The target is azaphilone pigments biosynthesis cluster protein L N-terminal domain-containing protein, from the Fusarium fujikuroi species complex.

Target sequence: MDPASLSFGIVSLAMQLVQTAKAVKEYIATYKSAAKELDSLADKLDDIETICCSLEFILSDEIQRFTALEVNLLKKLSRIIEQCLSKVSDIHSILDTISRTQKNTQNPLKTVGALFLRYRDQIRLATNGLDRSLSSLQLHMTANILYSTPACNLKTFF

Starting minibinder sequence: ELEEIEEEKEEQKELIEEIKEFIELIDELLEQAEEKGDEGSPGYRKMLKAKKERLEKMYEKQEKQFEEYEEELEEEEEEEEEEEED

Modelled complex:
């Protein structure tokens, strides 16, 4: 697969991830008083959006000049973005279920609390996996800069 | 369940190994820069030390998560052993 096709695929996945992350953040704003574990998730989603915007900028510029990023790095980034999207989509599905269920009950506030307790471990597992994927993304972006431009100041990326 | 946690643990182990490899790379770059003394920019060595410190914190965090996955797997295995009584 050529680098331009990989870059377009990564940008497409990144935009999909941003959209899904925004949808999850809307649920977090709605339910923040019911489940404190959602606070750390919101921070991770903000980090994801920032990284995805940076990737879009970098890869859109590189698509035209496309000699700076190796195919192996692009394949790794694509896999990591897919993992992030999978985890965020799992969380989004859980929050959709909670939202639909509370609308069908007589005591929505009590039901929301009980549902967050029921899904707490699933949300925590997905959040931990997301944190791992974020760390992997940051690691591989840093490593590429170390090999390609040793004098580069990494502060401008993160 | 048990299979899902095992998959997460293995992915965690892979990341931990990758972080360790990059820390070793930075150590090699620092050794080379220190052998040359003043030829390396002080900013370059400072940058490498800052990146190493950041990676060491990442390593520690991921190791803690790996230990938590191991504890969860032990709890699940104990529950399965109790269900085998008859």
């Amino acid at each position: 697969m050529d680098p331009a096709s990989l870059s377009f695929g990564i940008v497409s996945l990144a935009m999909q991830l941003v959209q899904t992350a925004k949808a999850v953040k809307e649920y977090i704003a709605t339910y923040k008083s019911a489940a404190k574990e959602l606070d750390s998730l919101a921070d991770k989603l903000d980090d994801i959006e920032t990284i995805c915007c940076s990737l879009e900028f970098i890869l859109s510029d590189e698509i035209q000049r496309f000699t700076a990023l190796e195919v192996n790095l692009l394949k790794k980034l694509s896999r990591i973005i897919e993992q992030c999207l999978s985890k965020v989509s799992d969380i989004h599905s859980i929050l959709d279920t909670i939202s639909r269920t509370q609308k069908n009950t007589q005591n929505p506030l009590k039901t929301v609390g009980a549902l967050f307790l029921r899904y707490r471990d699933q949300i925590r597992l997905a959040t931990n996996g997301l944190d791992r994927s974020l760390s992997s993304l940051q690691l591989h972006m840093t490593a590429n800069i170390l090999y390609s431009t040793p004098a580069c100041n990494l502060k401008t990326f993160f | 369940e048990l299979e899902e946690i095992e998959e997460e643990k293995e992915e965690q182990k892979e990341l931990i190994e990758e972080i360790k490899e990059f820390i070793e790379l930075i150590d090699e770059l620092l050794e080379q820069a220190e052998e040359k003394g003043d030829e390396g920019s002080p900013g370059y060595r400072k940058m490498l030390k800052a990146k190493k410190e950041r990676l060491e914190k990442m390593y520690e965090k991921q190791e803690k998560q790996f230990e938590e996955y191991e504890e969860e797997l032990e709890e699940e295995e104990e529950e399965e052993e109790e269900e085998e009584e008859d």

All structures and binding effects here are computed, not measured, and may be mistaken.

## Candidate 1

Consider three binder replacements: isoleucine 26 to alanine, glutamate 28 to methionine and glutamate 76 to arginine. Ile26 grazes target Leu146, and neither glutamate has a steady partner. Relative to the starting design, predicted affinity is raised.

Ala26 and Met28 make no lasting contact, while Arg76 forms a salt bridge with target Asp121, though near the like-charged Arg124. The bridge may help, but no replacement is tested alone. All three enter the parent sequence, the best design so far.

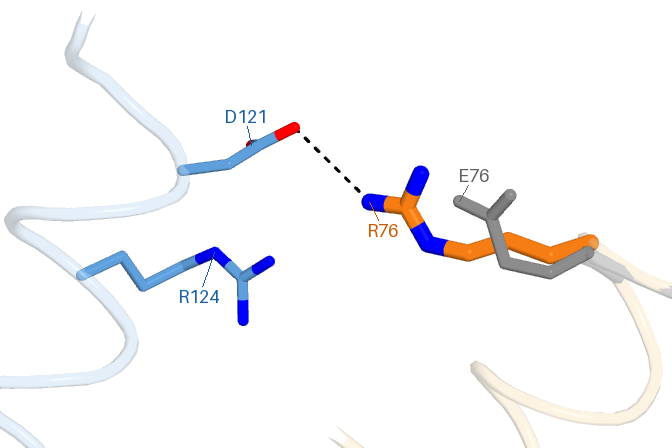
Glutamate 76 to arginine near target Asp121 and Arg124, with the old side chain gray, the new orange and target residues blue. These views use one predicted model apiece and draw its polar contacts as dashes; some don't hold up in repeat predictions, and the text doesn't count them.

## Candidate 2

The replacements are glutamine 12 to aspartate, serine 41 to glycine and glutamate 85 to glycine. Gln12 rests against target Arg132, Ser41 meets target Phe158, and Glu85 has no partner. Modeling suggests that the binder loses affinity.

Asp12 only brushes Arg132, and neither glycine engages the target. Lost packing or added backbone flexibility could be responsible. The parent sequence stays.

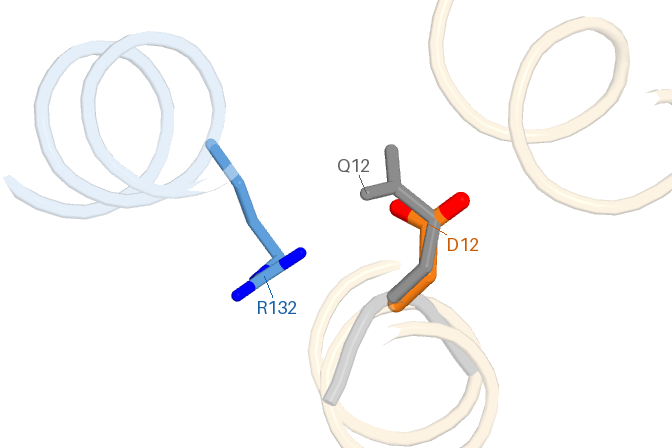
Glutamine 12 to aspartate beside target Arg132.

## Candidate 3

Gln62, on the binder's second helix, hydrogen-bonds to target Ser135. The predicted effect of glutamine 62 to glutamate is affinity-neutral.

Glu62 keeps that bond, which may explain why its charge is tolerated near target Asp131. It is not adopted.

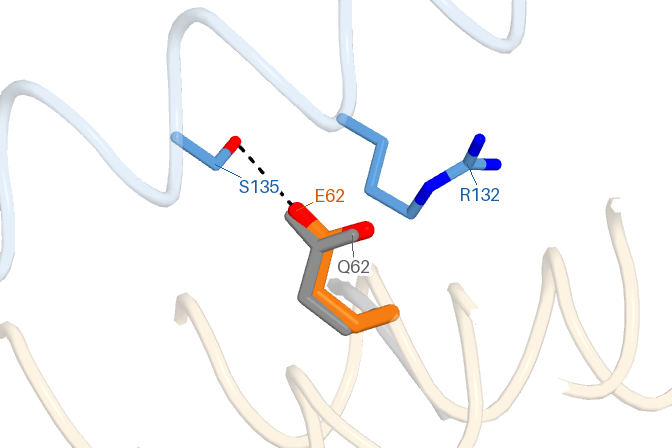
Glutamine 62 to glutamate with target Arg132 and Ser135.

## Candidate 4

The binder's terminal Glu1 lies near the like-charged target Asp121. Assuming glutamate 1 to serine, the complex is expected to be about as stable as before.

Ser1 has no steady contact. Repulsion at a mobile chain end probably costs little, and the parent sequence stays.

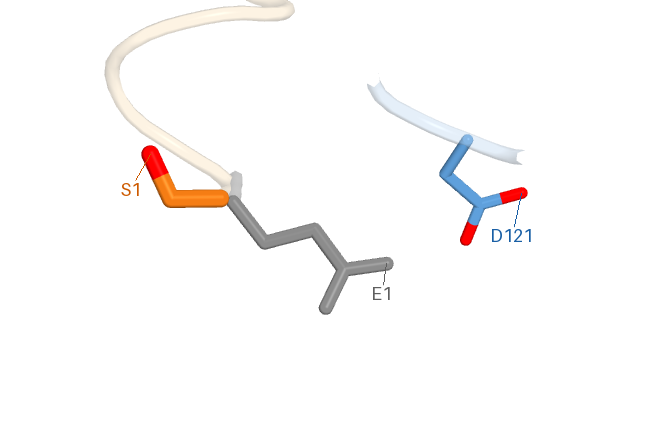
Glutamate 1 to serine near target Asp121.

## Candidate 5

Binder Glu72, on the second helix, forms a salt bridge with target Arg124. Under glutamate 72 to glutamine, the modeled interface becomes neither stronger nor weaker.

The bridge disappears, but so does the close approach of binder Arg76 to Arg124, so the effects may cancel. Glu72 stays.

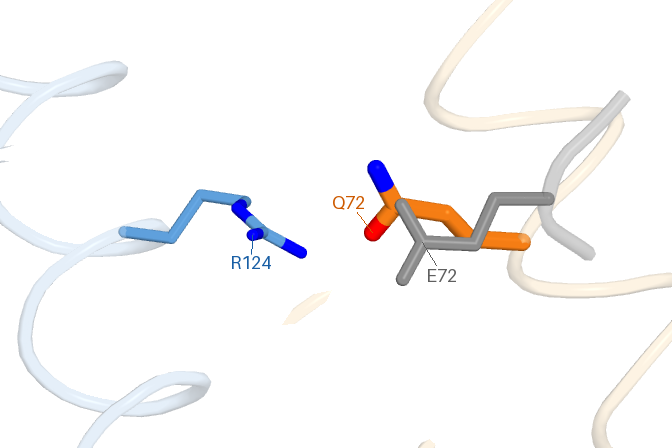
Glutamate 72 to glutamine beside target Arg124.

## Candidate 6

Consider lysine 61 to methionine, where the second helix makes a salt bridge with target Asp131. Relative to the parent sequence, predicted affinity is lowered.

Met61 finds no steady partner. Methionine has similar reach but no charge, so the lost ion pair is the likely cause. Lys61 stays.

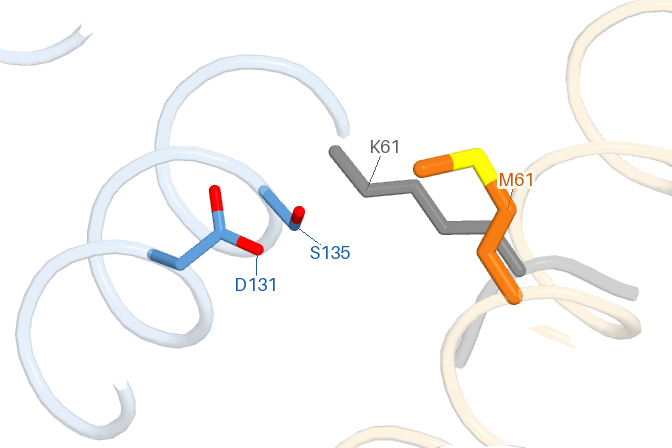
Lysine 61 to methionine with target Asp131 and Ser135.

## Candidate 7

Phe22, on the binder's first helix, lies against target Leu139, His140, Ala143 and Tyr147. Upon phenylalanine 22 to valine, modeling suggests that the binder gains affinity.

Val22 keeps only Leu139 and Ala143, but binder Leu29 now reaches target Cys152, and binder Tyr44 reaches target Ala151. The smaller hydrophobic side chain may let the helices settle better, even though binder Lys61 approaches target Lys44. Val22 joins the parent sequence.

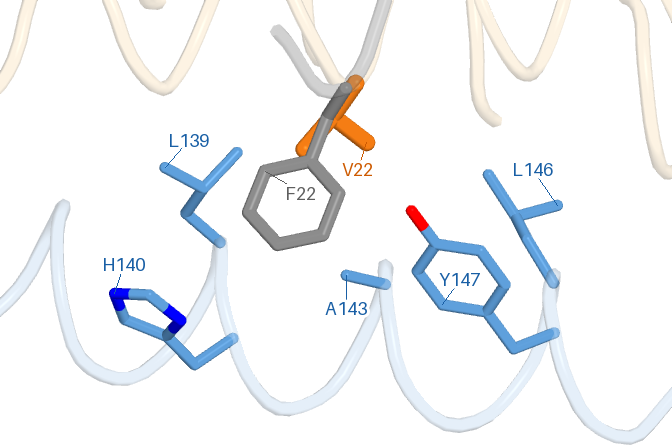
Phenylalanine 22 to valine among target Leu139, His140, Ala143, Leu146 and Tyr147.

## Candidate 8

Glu8, early in the binder's first helix, forms salt bridges with target Lys87 and Arg132. Glutamate 8 to tryptophan is predicted to be strongly affinity-reducing.

Trp8 lies against target Leu125 and Arg132, but the bridges vanish, along with binder Ile5's contact with Leu125 and Gln12's hydrogen bond to Arg132. A bulky neutral ring apparently suits this basic patch poorly. Glu8 stays.

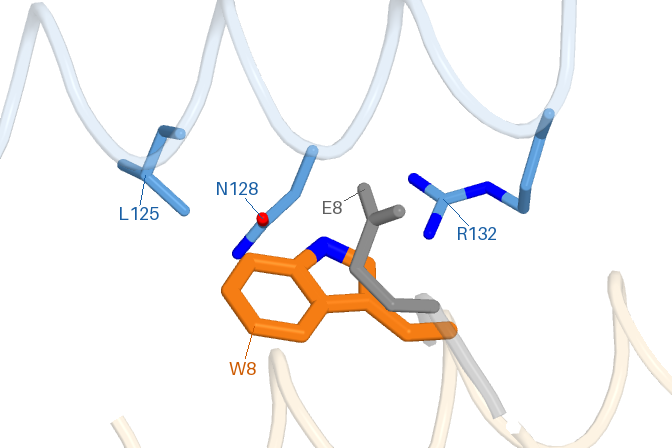
Glutamate 8 to tryptophan with target Leu125, Asn128 and Arg132.

## Candidate 9

Glu39, in the binder's loop, has no steady target contact. Assuming glutamate 39 to leucine, predicted complex stability is essentially unchanged.

Leu39 touches target Ala151, while binder Gln62 loses a hydrogen bond to target Asp131. A small peripheral contact seems to add little, and it is not carried forward.

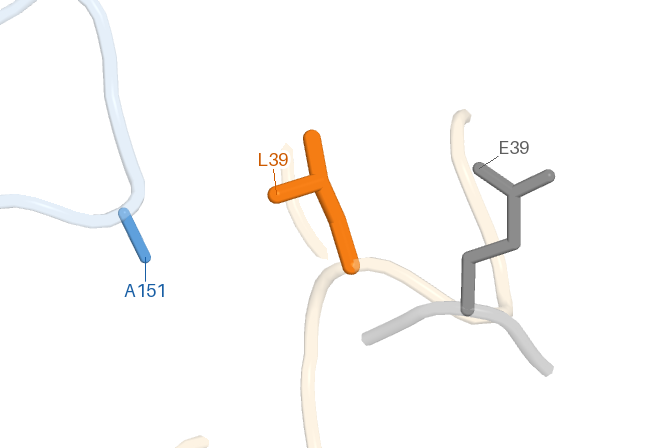
Glutamate 39 to leucine near target Ala151.

## Candidate 10

The replacements are leucine 29 to methionine, leucine 48 to isoleucine and glutamine 65 to asparagine. Leu29 meets target Leu146 and Cys152, Leu48 grazes Leu146, and Gln65 rests on target Asn128. Under these replacements, the modeled interface becomes weaker.

Met29 keeps its partners, Ile48 loses contact, and the shorter Asn65 leaves Asn128 and only skims target Asp131. Binder Leu25 gains target Leu154, while Ile5 loses target Leu125. Reduced reach at 65 may contribute, but the causes cannot be separated. None is kept.

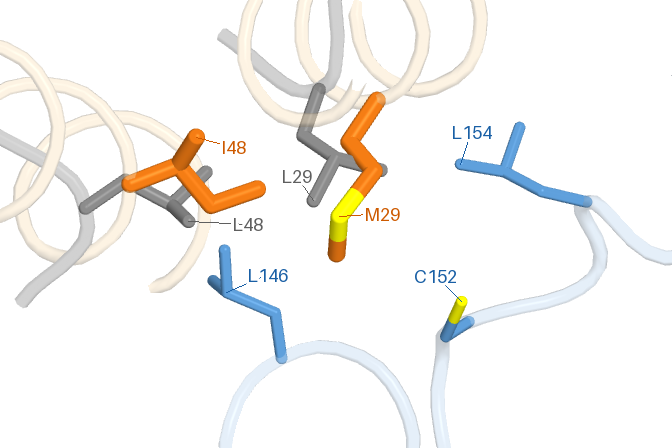
Leucine 29 to methionine and leucine 48 to isoleucine with target Leu146, Cys152 and Leu154.

## Candidate 11

Consider glutamate 11 to alanine, at a first-helix residue that packs against target Arg132 and forms a salt bridge with it. Predicted affinity is neither raised nor lowered.

Ala11 still touches Arg132. The bridge goes, as do hydrogen bonds from binder Gln12 and Gln62, but binder Glu8 and Tyr69 gain packing against target Leu125. With Glu8 available to pair with Arg132, this bridge may be dispensable. The parent sequence stays.

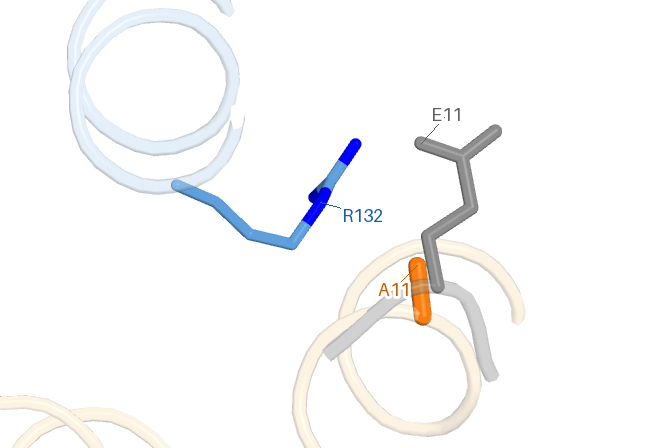
Glutamate 11 to alanine beside target Arg132.

## Candidate 12

Leu15, on the binder's first helix, sits against target Arg132 and Ser136. Upon leucine 15 to phenylalanine, modeling suggests that the binder retains its affinity.

The ring also reaches target Ser135 and Leu139, but binder Glu11 and Gln12 stop packing against Arg132. The extra bulk seems to trade one contact for another. Leu15 stays.

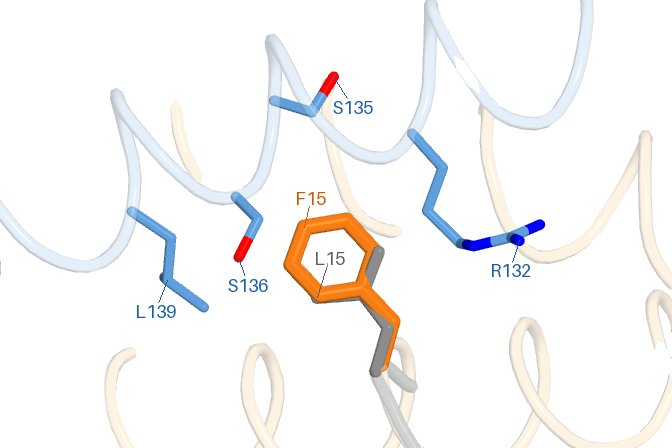
Leucine 15 to phenylalanine with target Arg132, Ser135, Ser136 and Leu139.

## Candidate 13

Leucine 48 to isoleucine now appears alone, where the second helix grazes target Leu146. The prediction is affinity-neutral.

Ile48 makes similarly faint contact, which suggests that candidate 10's loss involves its other replacements. Leu48 stays.

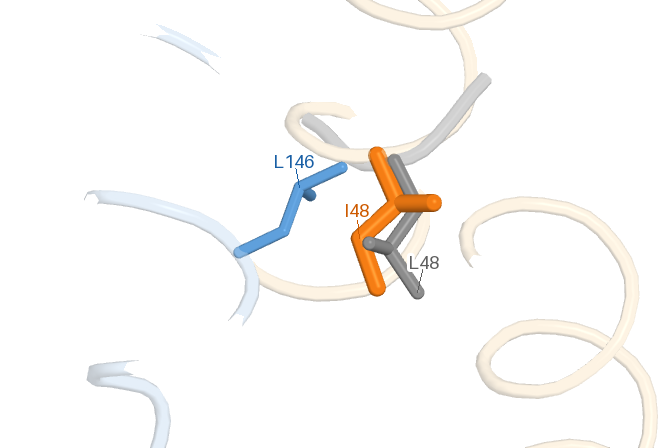
Leucine 48 to isoleucine near target Leu146.

## Candidate 14

In the current parent sequence, Gln62 hydrogen-bonds to target Asp131 and Ser135. Assuming glutamine 62 to histidine, the complex is expected to be more stable.

His62 keeps the Ser135 bond and packs against target Asp131, Arg132 and Ser135. Binder Tyr69 gains a hydrogen bond to target Asn128, and Glu8 gains packing on Leu125. The binder's Glu8, Glu18 and Tyr44 lose target Lys87, His140 and Ala151, respectively. The ring probably helps by adding packing that neither glutamine nor glutamate supplies. His62 joins the parent sequence.

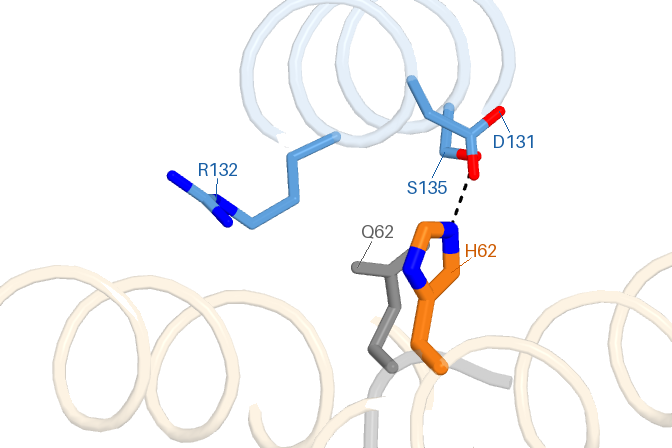
Glutamine 62 to histidine with target Asp131, Arg132 and Ser135.

## Candidate 15

Binder Leu15 still rests against target Arg132 and Ser136. Under leucine 15 to tyrosine, the modeled interface becomes weaker.

Tyr15 adds packing on target Ser135 and Leu139, and hydrogen bonds to Ser135 and the backbone of both serines. However, binder Glu11 and Gln12 lose their packing on Arg132, and Met58 shifts from Ser135 to Leu139. Since phenylalanine is tolerated, the hydroxyl may be costly to bury or may crowd the new His62. Leu15 stays.

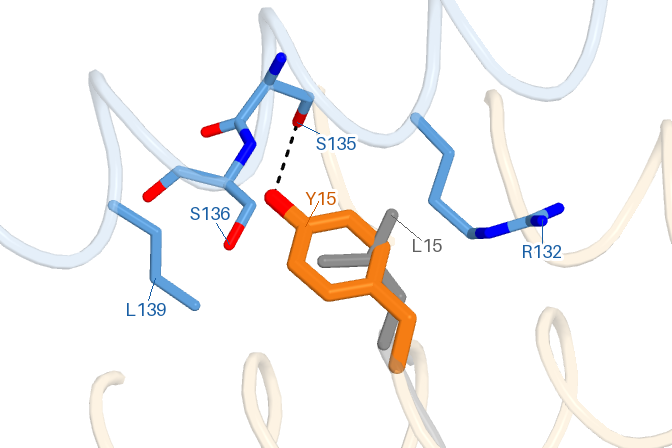
Leucine 15 to tyrosine with target Arg132, Ser135, Ser136 and Leu139.

## Candidate 16

Consider glutamate 8 to aspartate, leucine 25 to arginine and tyrosine 44 to glutamine. On the target, Glu8 touches Leu125 and pairs with Arg132, Leu25 meets Leu146 and Tyr147, and Tyr44 meets Thr149. Predicted affinity stays about level.

Asp8 keeps the salt bridge, Arg25 keeps its packing and hydrogen-bonds to the Leu146 backbone, and Gln44 moves to target Leu154. Preserving the main interactions may explain this, though opposing effects could be hidden. None is adopted.

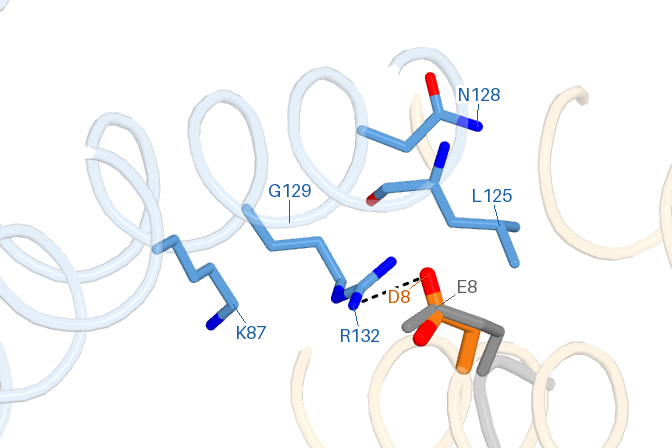
Glutamate 8 to aspartate with target Lys87, Leu125, Asn128, Gly129 and Arg132.

## Candidate 17

The replacements are glutamine 12 to asparagine, leucine 15 to lysine and leucine 25 to methionine. On the target, Gln12 hydrogen-bonds and packs with Arg132, Leu15 meets Arg132 and Ser136, and Leu25 meets Leu146 and Tyr147. Modeling suggests that the binder loses much of its affinity.

No reliable bound arrangement emerges, so the new contacts are unknown. Lys15 might be repelled by Arg132, but no replacement is isolated. The parent sequence stays.

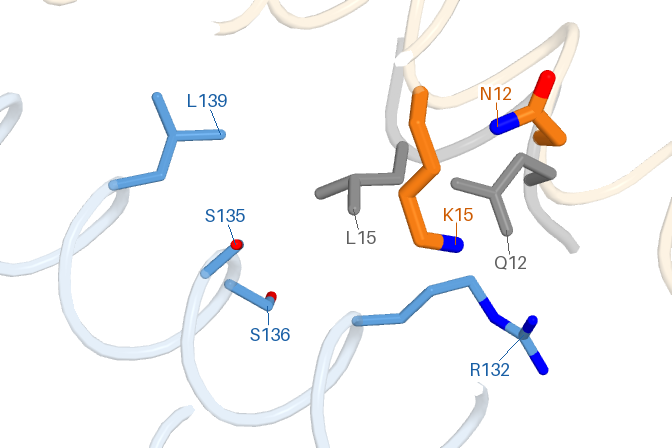
Leucine 15 to lysine and glutamine 12 to asparagine, overlaid on the parent sequence's pose, with target Arg132, Ser135, Ser136 and Leu139.

## The final design

Candidate 14 is the best overall, carrying Val22, Ala26, Met28, His62 and Arg76. Its interface is confidently modeled, and its predicted binding is far better than the starting design's.

Final sequence: ELEEIEEEKEEQKELIEEIKEVIELADMLLEQAEEKGDEGSPGYRKMLKAKKERLEKMYEKHEKQFEEYEEELEEREEEEEEEEED

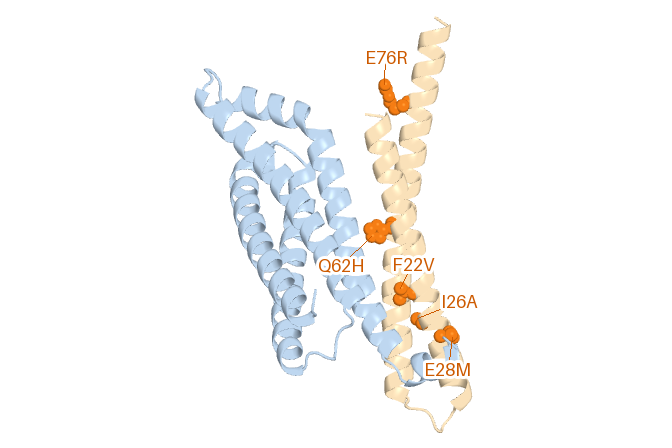
The final complex, with the target pale blue, the binder pale orange and side chains that differ from the start as orange spheres.

Around target Arg132, the predictions favor an acidic residue at binder position 8 and leucine at 15, supported by Gln12. Beside target Asp131 and Ser135, they favor a positive charge at 61 and histidine at 62, which both packs and hydrogen-bonds. Against target Leu139 and Ala143, they favor compact valine over phenylalanine at 22, while binder Ile19, Leu25 and Leu29 extend the hydrophobic contact from target Leu139 to Cys152. The salt bridges at binder positions 11 and 72 appear individually dispensable.

The predictions argue against tryptophan at 8, tyrosine at 15 and removing the charge at 61. Shorter side chains at 12 or 65 and lysine at 15 are also suspect, though they appear only alongside other replacements.